The target is a DUF47 family protein from Actinomycetota: MGIRDFIHFLEEHQDRLKRSQSLSDEEREETLREAETMVGMADAAIRELESVIVNRRLNLPEEHAVRFAQDVFLYLREEEEKIKEALREPAPRDAAEGPL

The starting design is a 90-residue minibinder: SPRARKLFKRALEFFAFLRSIEDPNRLRAAYLIALIILKNFREGNADSEEIKEAFYDAADKYDEAETPEELEEVVEELEERVEEILAEAQ

Predicted starting complex, target first:
Amino acid sequence: MGIRDFIHFLEEHQDRLKRSQSLSDEEREETLREAETMVGMADAAIRELESVIVNRRLNLPEEHAVRFAQDVFLYLREEEEKIKEALREPAPRDAAEGPL
Amino acid sequence: SPRARKLFKRALEFFAFLRSIEDPNRLRAAYLIALIILKNFREGNADSEEIKEAFYDAADKYDEAETPEELEEVVEELEERVEEILAEAQ
Repeated sequence: MGIRDFIHFLEEHQDRLKRSQSLSDEEREETLREAETMVGMADAAIRELESVIVNRRLNLPEEHAVRFAQDVFLYLREEEEKIKEALREPAPRDAAEGPL
Repeated sequence: SPRARKLFKRALEFFAFLRSIEDPNRLRAAYLIALIILKNFREGNADSEEIKEAFYDAADKYDEAETPEELEEVVEELEERVEEILAEAQ
């Protein structure tokens, strides 16, 4: 069941952002490393998919599917960057406007 | 990192699912449903349990649909339901 699994996957990412606001110091450091890994993997996947588009003769449905895959990895990248930003801000609401 | 690789692998599994769809009408519908879902997660609308219920109902209706018309209805009904829920939340 692919669509249900896709919803579950996106929910899991949503939960990561929420949980990143209340981590222990140990969890914080591990979560930052995971986020950096996810960003790197997403960037690599986006580059590989762009290479597919450039180097292969895709029909319209195939190109749409590859572009959608890139969009999902971009979303993952964006969410993991939000996690990294939240972990730099000890009080996310209070810290959003005022650097220390 | 095992967790990061697990999450990445789940994204790859969804793309494998899309690639497995031979019928152009089923592929288009799955693609459009996934786009609607992704858009609403991006926009912060998926915090709503009603929105998530709409997503899961669409996934089930997609699996049950057999004709191009039924597939189009699943997409249209999902769009309308999400729009109604968001309008009511204002």

The site is mostly helical. It takes in the target's N-terminal stretch (Ile3, Phe6, Ile7, Glu11), the surface around Met38, and an aromatic-rich helix carrying Phe68, Phe73 and Tyr75. The binder meets it with three helices. Every structure and binding outcome here is computed rather than measured. Each candidate mutates the best design so far and is compared with it.

What would you expect arginine 10 to proline, in the binder's first helix, to do to binding?

Result: Probably strengthen it. Arg10 lies against target Phe9 and forms a salt bridge with target Glu12. Proline keeps only the Phe9 contact, while binder Leu7 gains a backbone hydrogen bond to target His13 and touches target Arg16. Proline constrains the backbone, so the benefit may come from how the helix settles. Pro10 is carried forward.

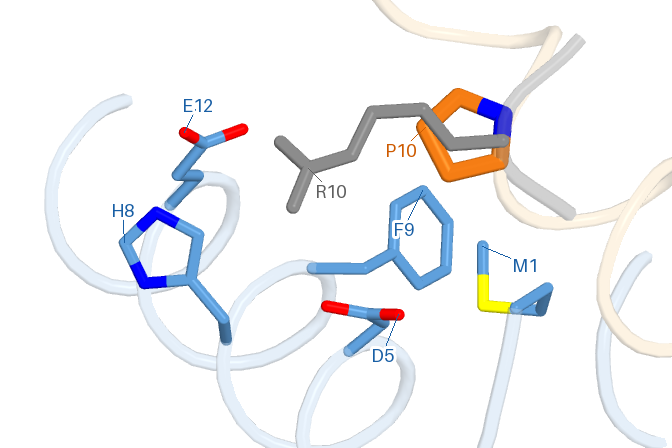
Arginine 10 to proline near target Phe9 and Glu12, with the old side chain gray, the new one orange and target residues blue. These views use one predicted model apiece and draw its polar contacts as dashes; some don't hold up in repeat predictions, and the text doesn't count them.

Which way would binding move with tyrosine 31 to threonine in the second helix, plus lysine 52 to arginine and phenylalanine 55 to methionine in the third?

Result: Upward, most likely. Thr31 still meets target His64 and Phe68, and Met55 still meets target Ile7. Arg52 keeps lysine's salt bridge to target Glu11 and adds a hydrogen bond to target Gln14, as its broad, donor-rich tip allows. The credit cannot be divided, and all three mutations stay.

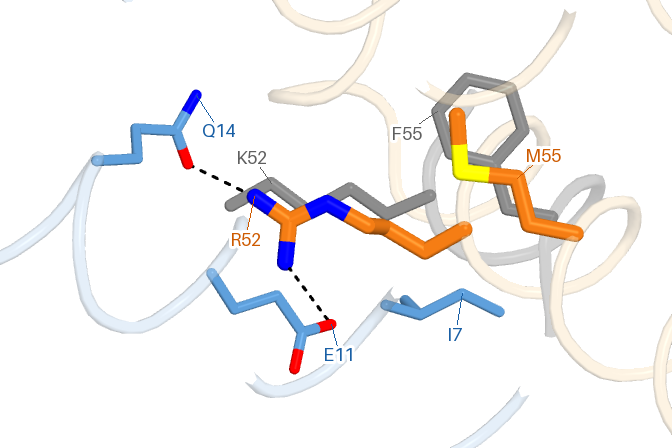
Lysine 52 to arginine and phenylalanine 55 to methionine, with target Ile7, Glu11 and Gln14.

How would you describe the effect of phenylalanine 41 to aspartate, in the second helix?

Result: Predicted binding is about unchanged. The ring rests on target Leu10, Glu11 and Gln14. Aspartate gives up Glu11 and hydrogen-bonds to target Gln14 and Tyr75, but polar contacts elsewhere disappear, including binder Arg42's salt bridge to target Asp71. Gains and losses may cancel. Phe41 stays.

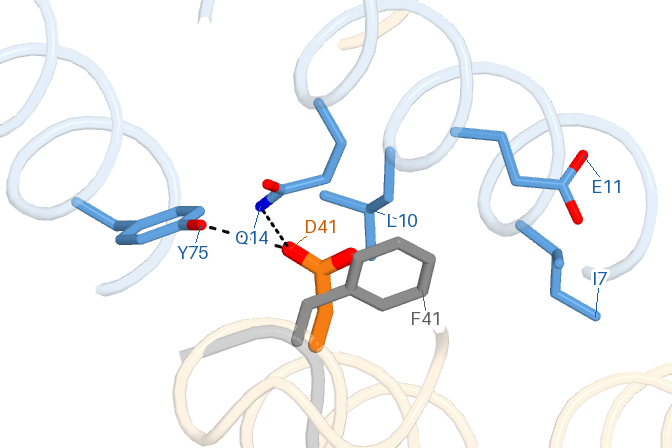
Phenylalanine 41 to aspartate, with target Leu10, Glu11, Gln14 and Tyr75.

Does a candidate with arginine 3 to isoleucine, arginine 52 to lysine and tyrosine 62 to phenylalanine bind less well?

Result: Yes, the prediction is weaker. In the first helix, Ile3 escapes the like charge of target Arg19 but forfeits a salt bridge to target Glu34. Lys52 only grazes target Glu11, losing that salt bridge and the bond to target Gln14. Phe62, in the third helix, keeps its contact with target Ile3. The lost charge pairs are plausible causes, and the candidate is dropped.

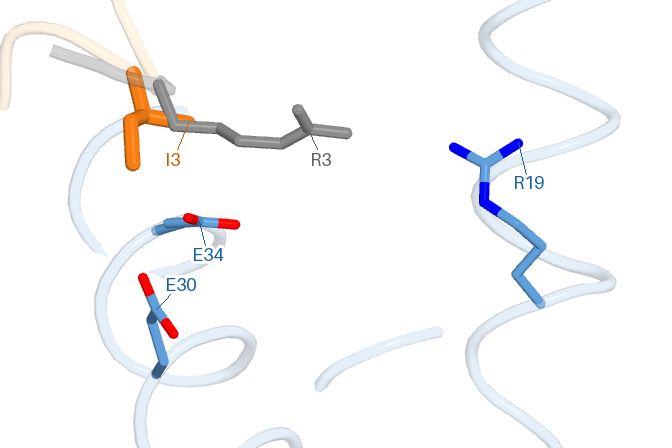
Arginine 3 to isoleucine, with target Arg19, Glu30 and Glu34.

What should arginine 3 to leucine, leucine 32 to phenylalanine and arginine 52 to threonine do to binding?

Result: Probably weaken it greatly. Leu3 cannot pair with the charge of target Glu34, and short Thr52 hardly reaches target Glu11. Position 32, in the second helix, has no stable target contact before or after. Binder Arg42 also loses its bridge to target Asp71, and binder Arg19 comes near the like-charged target Arg56. Electrostatics may explain the fall, though no single mutation can be blamed. None is kept.

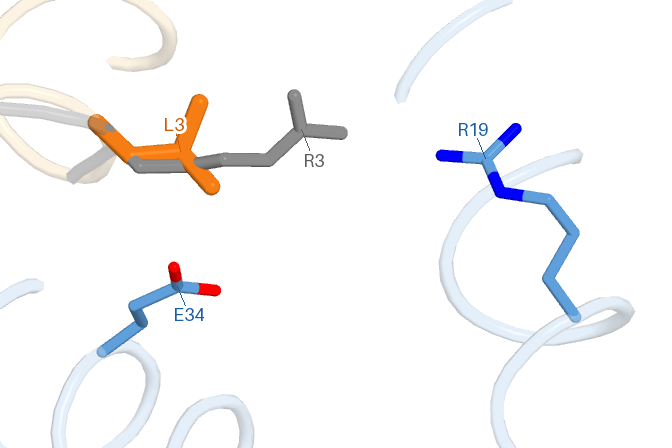
Arginine 3 to leucine, with target Arg19 and Glu34.

If the second helix acquires leucine 35 to glutamate, where does binding go?

Result: Up, according to the prediction. Leucine touches only target Phe68. Glutamate keeps that contact while reaching target His64 and hydrogen-bonding to it, and binder Leu32 now meets His64 too. The side chain seems to suit both neighbours, offering a carbon stem to the phenyl ring and a carboxylate to the histidine. Glu35 is carried forward.

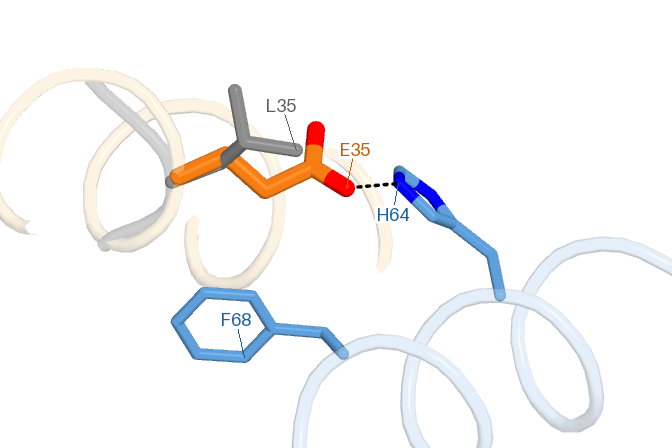
Leucine 35 to glutamate, with target His64 and Phe68.

What is the outcome of leucine 27 to phenylalanine, arginine 52 to threonine and methionine 55 to aspartate?

Result: Impaired binding is predicted. Phe27, in the second helix, retains target Pro61 and Ala65 but loses Glu62. Thr52 again gives up the bonds to target Glu11 and Gln14, and Asp55, a poor chemical match for target Ile7, only brushes it. Binder Phe15 also shifts from target Leu49 and Val66 to Phe68, Val72 and Phe73. Any of these could contribute, and the candidate is set aside.

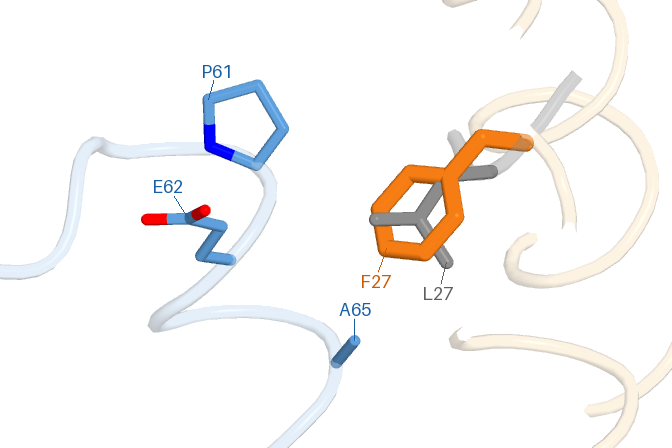
Leucine 27 to phenylalanine, with target Pro61, Glu62 and Ala65.

Does alanine 59 to valine, in the third helix, make the design bind less well?

Result: No, it is expected to bind about as well. Both side chains sit against target Ile3 and Arg4. Binder Phe41 gains contact with target Ile7 as binder Met55 loses it, so the extra bulk seems merely to redistribute the packing. Ala59 stays.

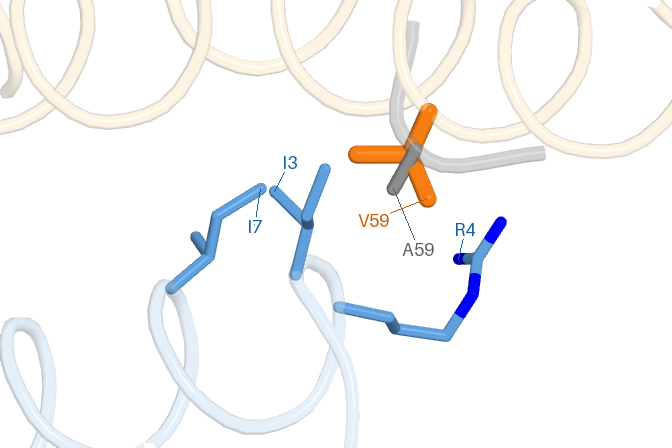
Alanine 59 to valine, with target Ile3, Arg4 and Ile7.

What would you expect from threonine 31 to glutamine?

Result: Probably weaker binding. Threonine, like the original tyrosine, lies against target His64 and Phe68. Glutamine leaves both for target Ala65, and binder Phe15 again slides off target Leu49 and Val66. This suggests that position 31 needs to hold the His64 and Phe68 surface, which a flexible amide may do poorly. Thr31 stays.

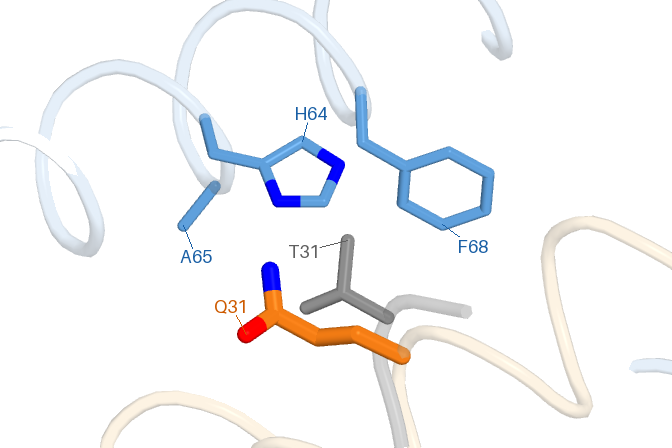
Threonine 31 to glutamine, with target His64, Ala65 and Phe68.

Which way would binding move with serine 1 to histidine, at the binder's N-terminus?

Result: Probably nowhere. Serine touches target Thr37, and the larger histidine adds target Arg33 and Glu34. Contacts at a mobile chain end may be worth little. Ser1 stays.

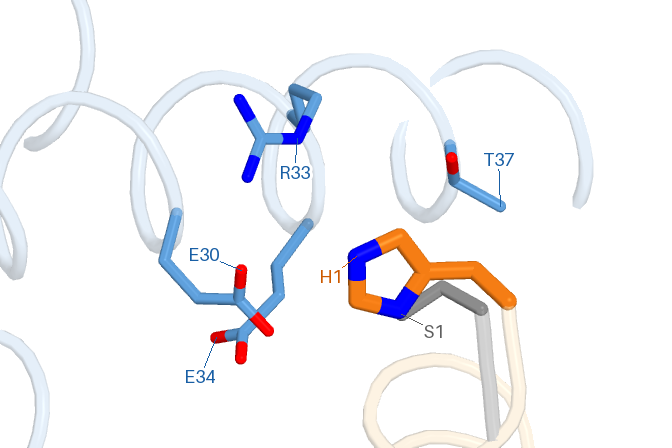
Serine 1 to histidine, with target Arg33, Glu34 and Thr37.

How does phenylalanine 41 to alanine affect binding?

Result: The prediction is about the same. Alanine makes only glancing contact with target Leu10, Gln14 and Tyr75, and binder Asp47 and Arg52 lose their hydrogen bonds to Gln14. Binder Arg42 gains one to the backbone of target Asp71. With aspartate also tolerated, the ring appears dispensable despite its contacts. Nothing is gained, so Phe41 remains.

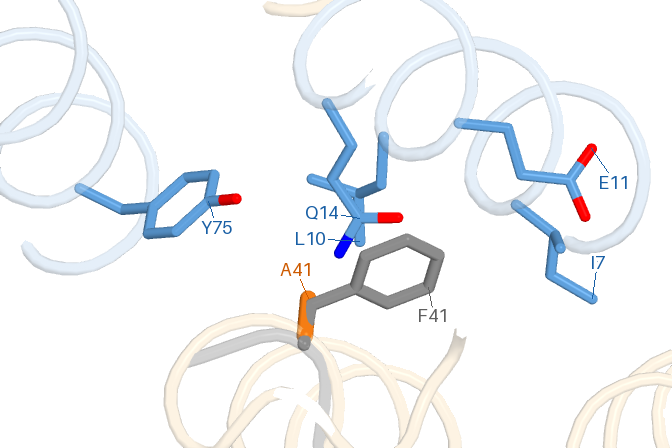
Phenylalanine 41 to alanine, with target Leu10, Glu11, Gln14 and Tyr75.

Does the alanine 59 to isoleucine candidate bind less well?

Result: No, about as well in the prediction. Isoleucine meets the same target Ile3 and Arg4. Binder Asp47, Arg52 and Tyr56 lose hydrogen bonds to target Gln14 or Glu11, while binder Phe41 gains a backbone bond to Gln14 and contact with target Ile7. As with valine, there seems to be room for bulk but no reward. Ala59 stays.

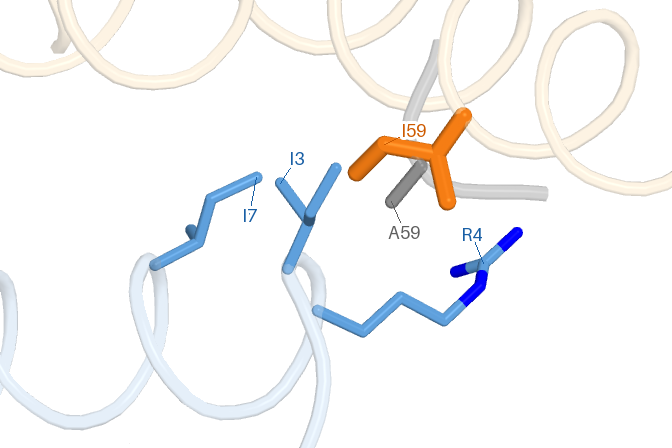
Alanine 59 to isoleucine, with target Ile3, Arg4 and Ile7.

What should leucine 27 to arginine, glutamate 35 to threonine and tyrosine 56 to glutamate do to binding?

Result: Probably weaken it. Arg27 abandons target Pro61, Glu62 and Ala65, and Thr35 keeps target Phe68 but loses His64. In the third helix, Tyr56 spans target Arg4, Ile7, His8 and Glu11, hydrogen-bonding to the last two. Glutamate keeps only Arg4, now with a salt bridge. Binder Phe15 also leaves target Leu49 and Val66. The new charge pair apparently cannot repay the combined losses, and the candidate is dropped.

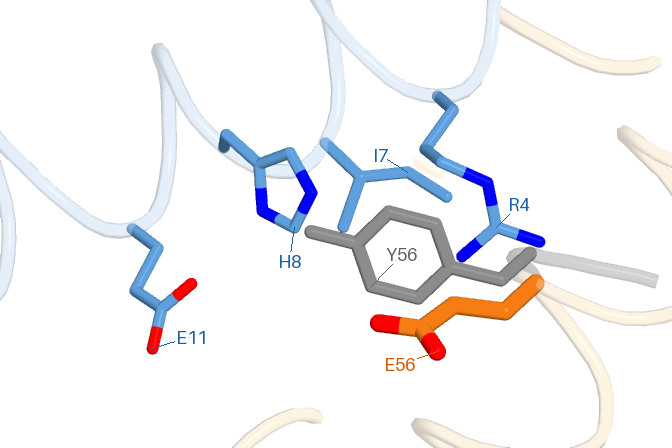
Tyrosine 56 to glutamate, with target Arg4, Ile7, His8 and Glu11.

If the first helix acquires leucine 12 to arginine, where does binding go?

Result: Most likely it stays flat. Arginine preserves leucine's contact with target Phe73 and adds a salt bridge to target Glu48. That pair may barely offset the cost of shedding water from its charges. Leu12 stays.

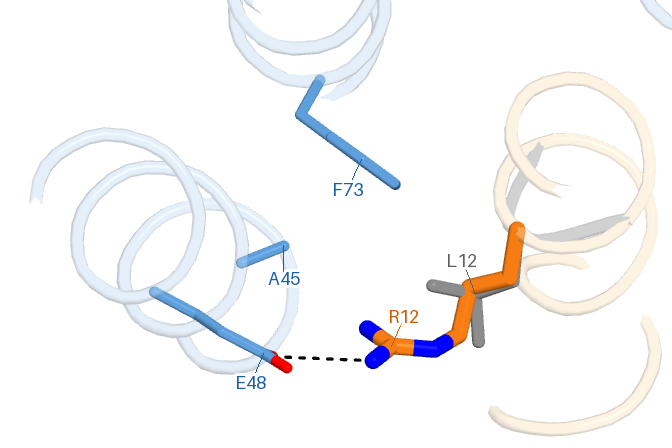
Leucine 12 to arginine, with target Ala45, Glu48 and Phe73.

What is the outcome of leucine 38 to glutamine, in the second helix?

Result: Predicted binding is essentially unchanged. Leucine nestles among target Leu10, Phe68, Asp71, Val72 and Tyr75. Glutamine trades Leu10 for target Phe6 and hydrogen-bonds to both the side chain and backbone of Asp71. Finding partners for the amide may be what makes it acceptable in these greasy surroundings. Leu38 stays.

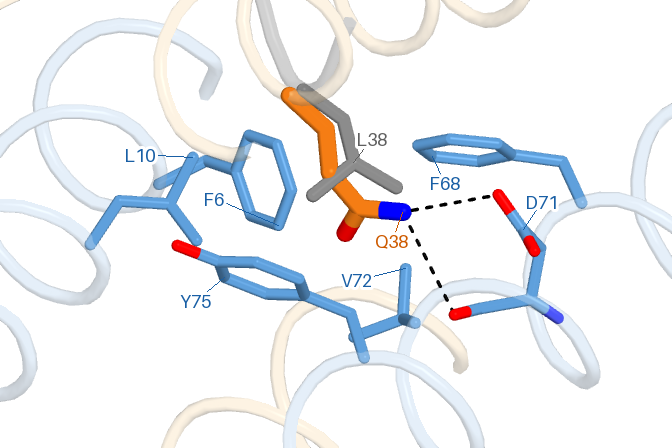
Leucine 38 to glutamine, with target Phe6, Leu10, Phe68, Asp71, Val72 and Tyr75.

Does leucine 7 to glutamine, in the first helix, leave the design binding less well?

Result: No, it is modelled to bind about as well. Both residues lie against target Arg16 and Met38. The backbone hydrogen bond to target His13 gives way to a bond with Arg16, apparently an even trade. Leu7 stays.

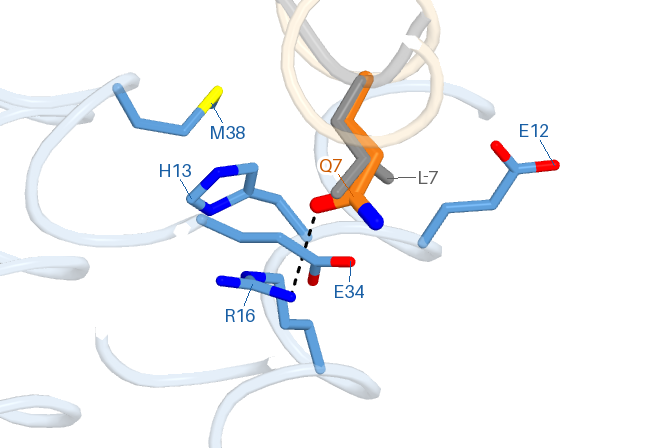
Leucine 7 to glutamine, with target His13, Arg16 and Met38.

The best design overall carries Pro10, Thr31, Glu35, Arg52 and Met55. Its computed interface is confident, and its predicted binding is far better than that of the starting design: SPRARKLFKPALEFFAFLRSIEDPNRLRAATLIAEIILKNFREGNADSEEIREAMYDAADKYDEAETPEELEEVVEELEERVEEILAEAQ

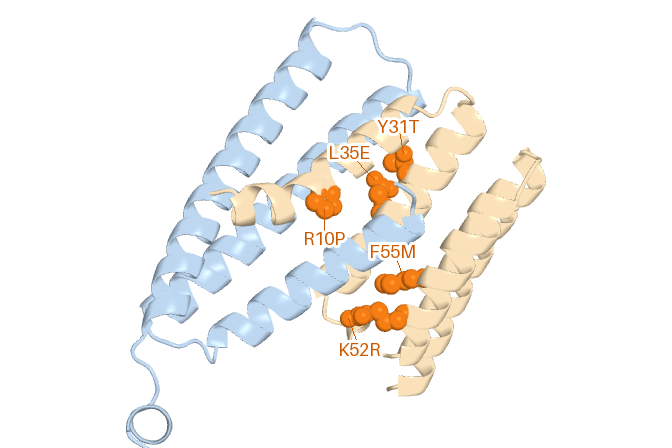
The whole final complex, with the target pale blue, the binder pale orange and the side chains that differ from the start as orange spheres.

The predictions favor a binder that holds target His64 and Phe68, with a compact threonine at position 31 and a hydrogen-bonding glutamate at 35. They also favor proline at 10, beside target Phe9. Binder Phe8, Phe14 and Phe15 supply broad hydrophobic contact, though none was mutated.

Evidence from combined mutations is less certain, but it points to arginine at 3 and 52, facing target Glu34 and Glu11. It also supports leucine at 27 against target Pro61 and Ala65, and methionine at 55 and tyrosine at 56 over target Ile7.

Positions 1, 7, 12, 38, 41 and 59 accept the substitutions tried without predicted gain, even when new contacts appear. The predictions argue against glutamine at 31, against giving up both arginine salt bridges, and against combinations that put short acidic residues over target Ile7. Changes that move binder Phe15 off target Leu49 and Val66 also deserve caution, since that shift accompanies weaker predicted binding each time it appears.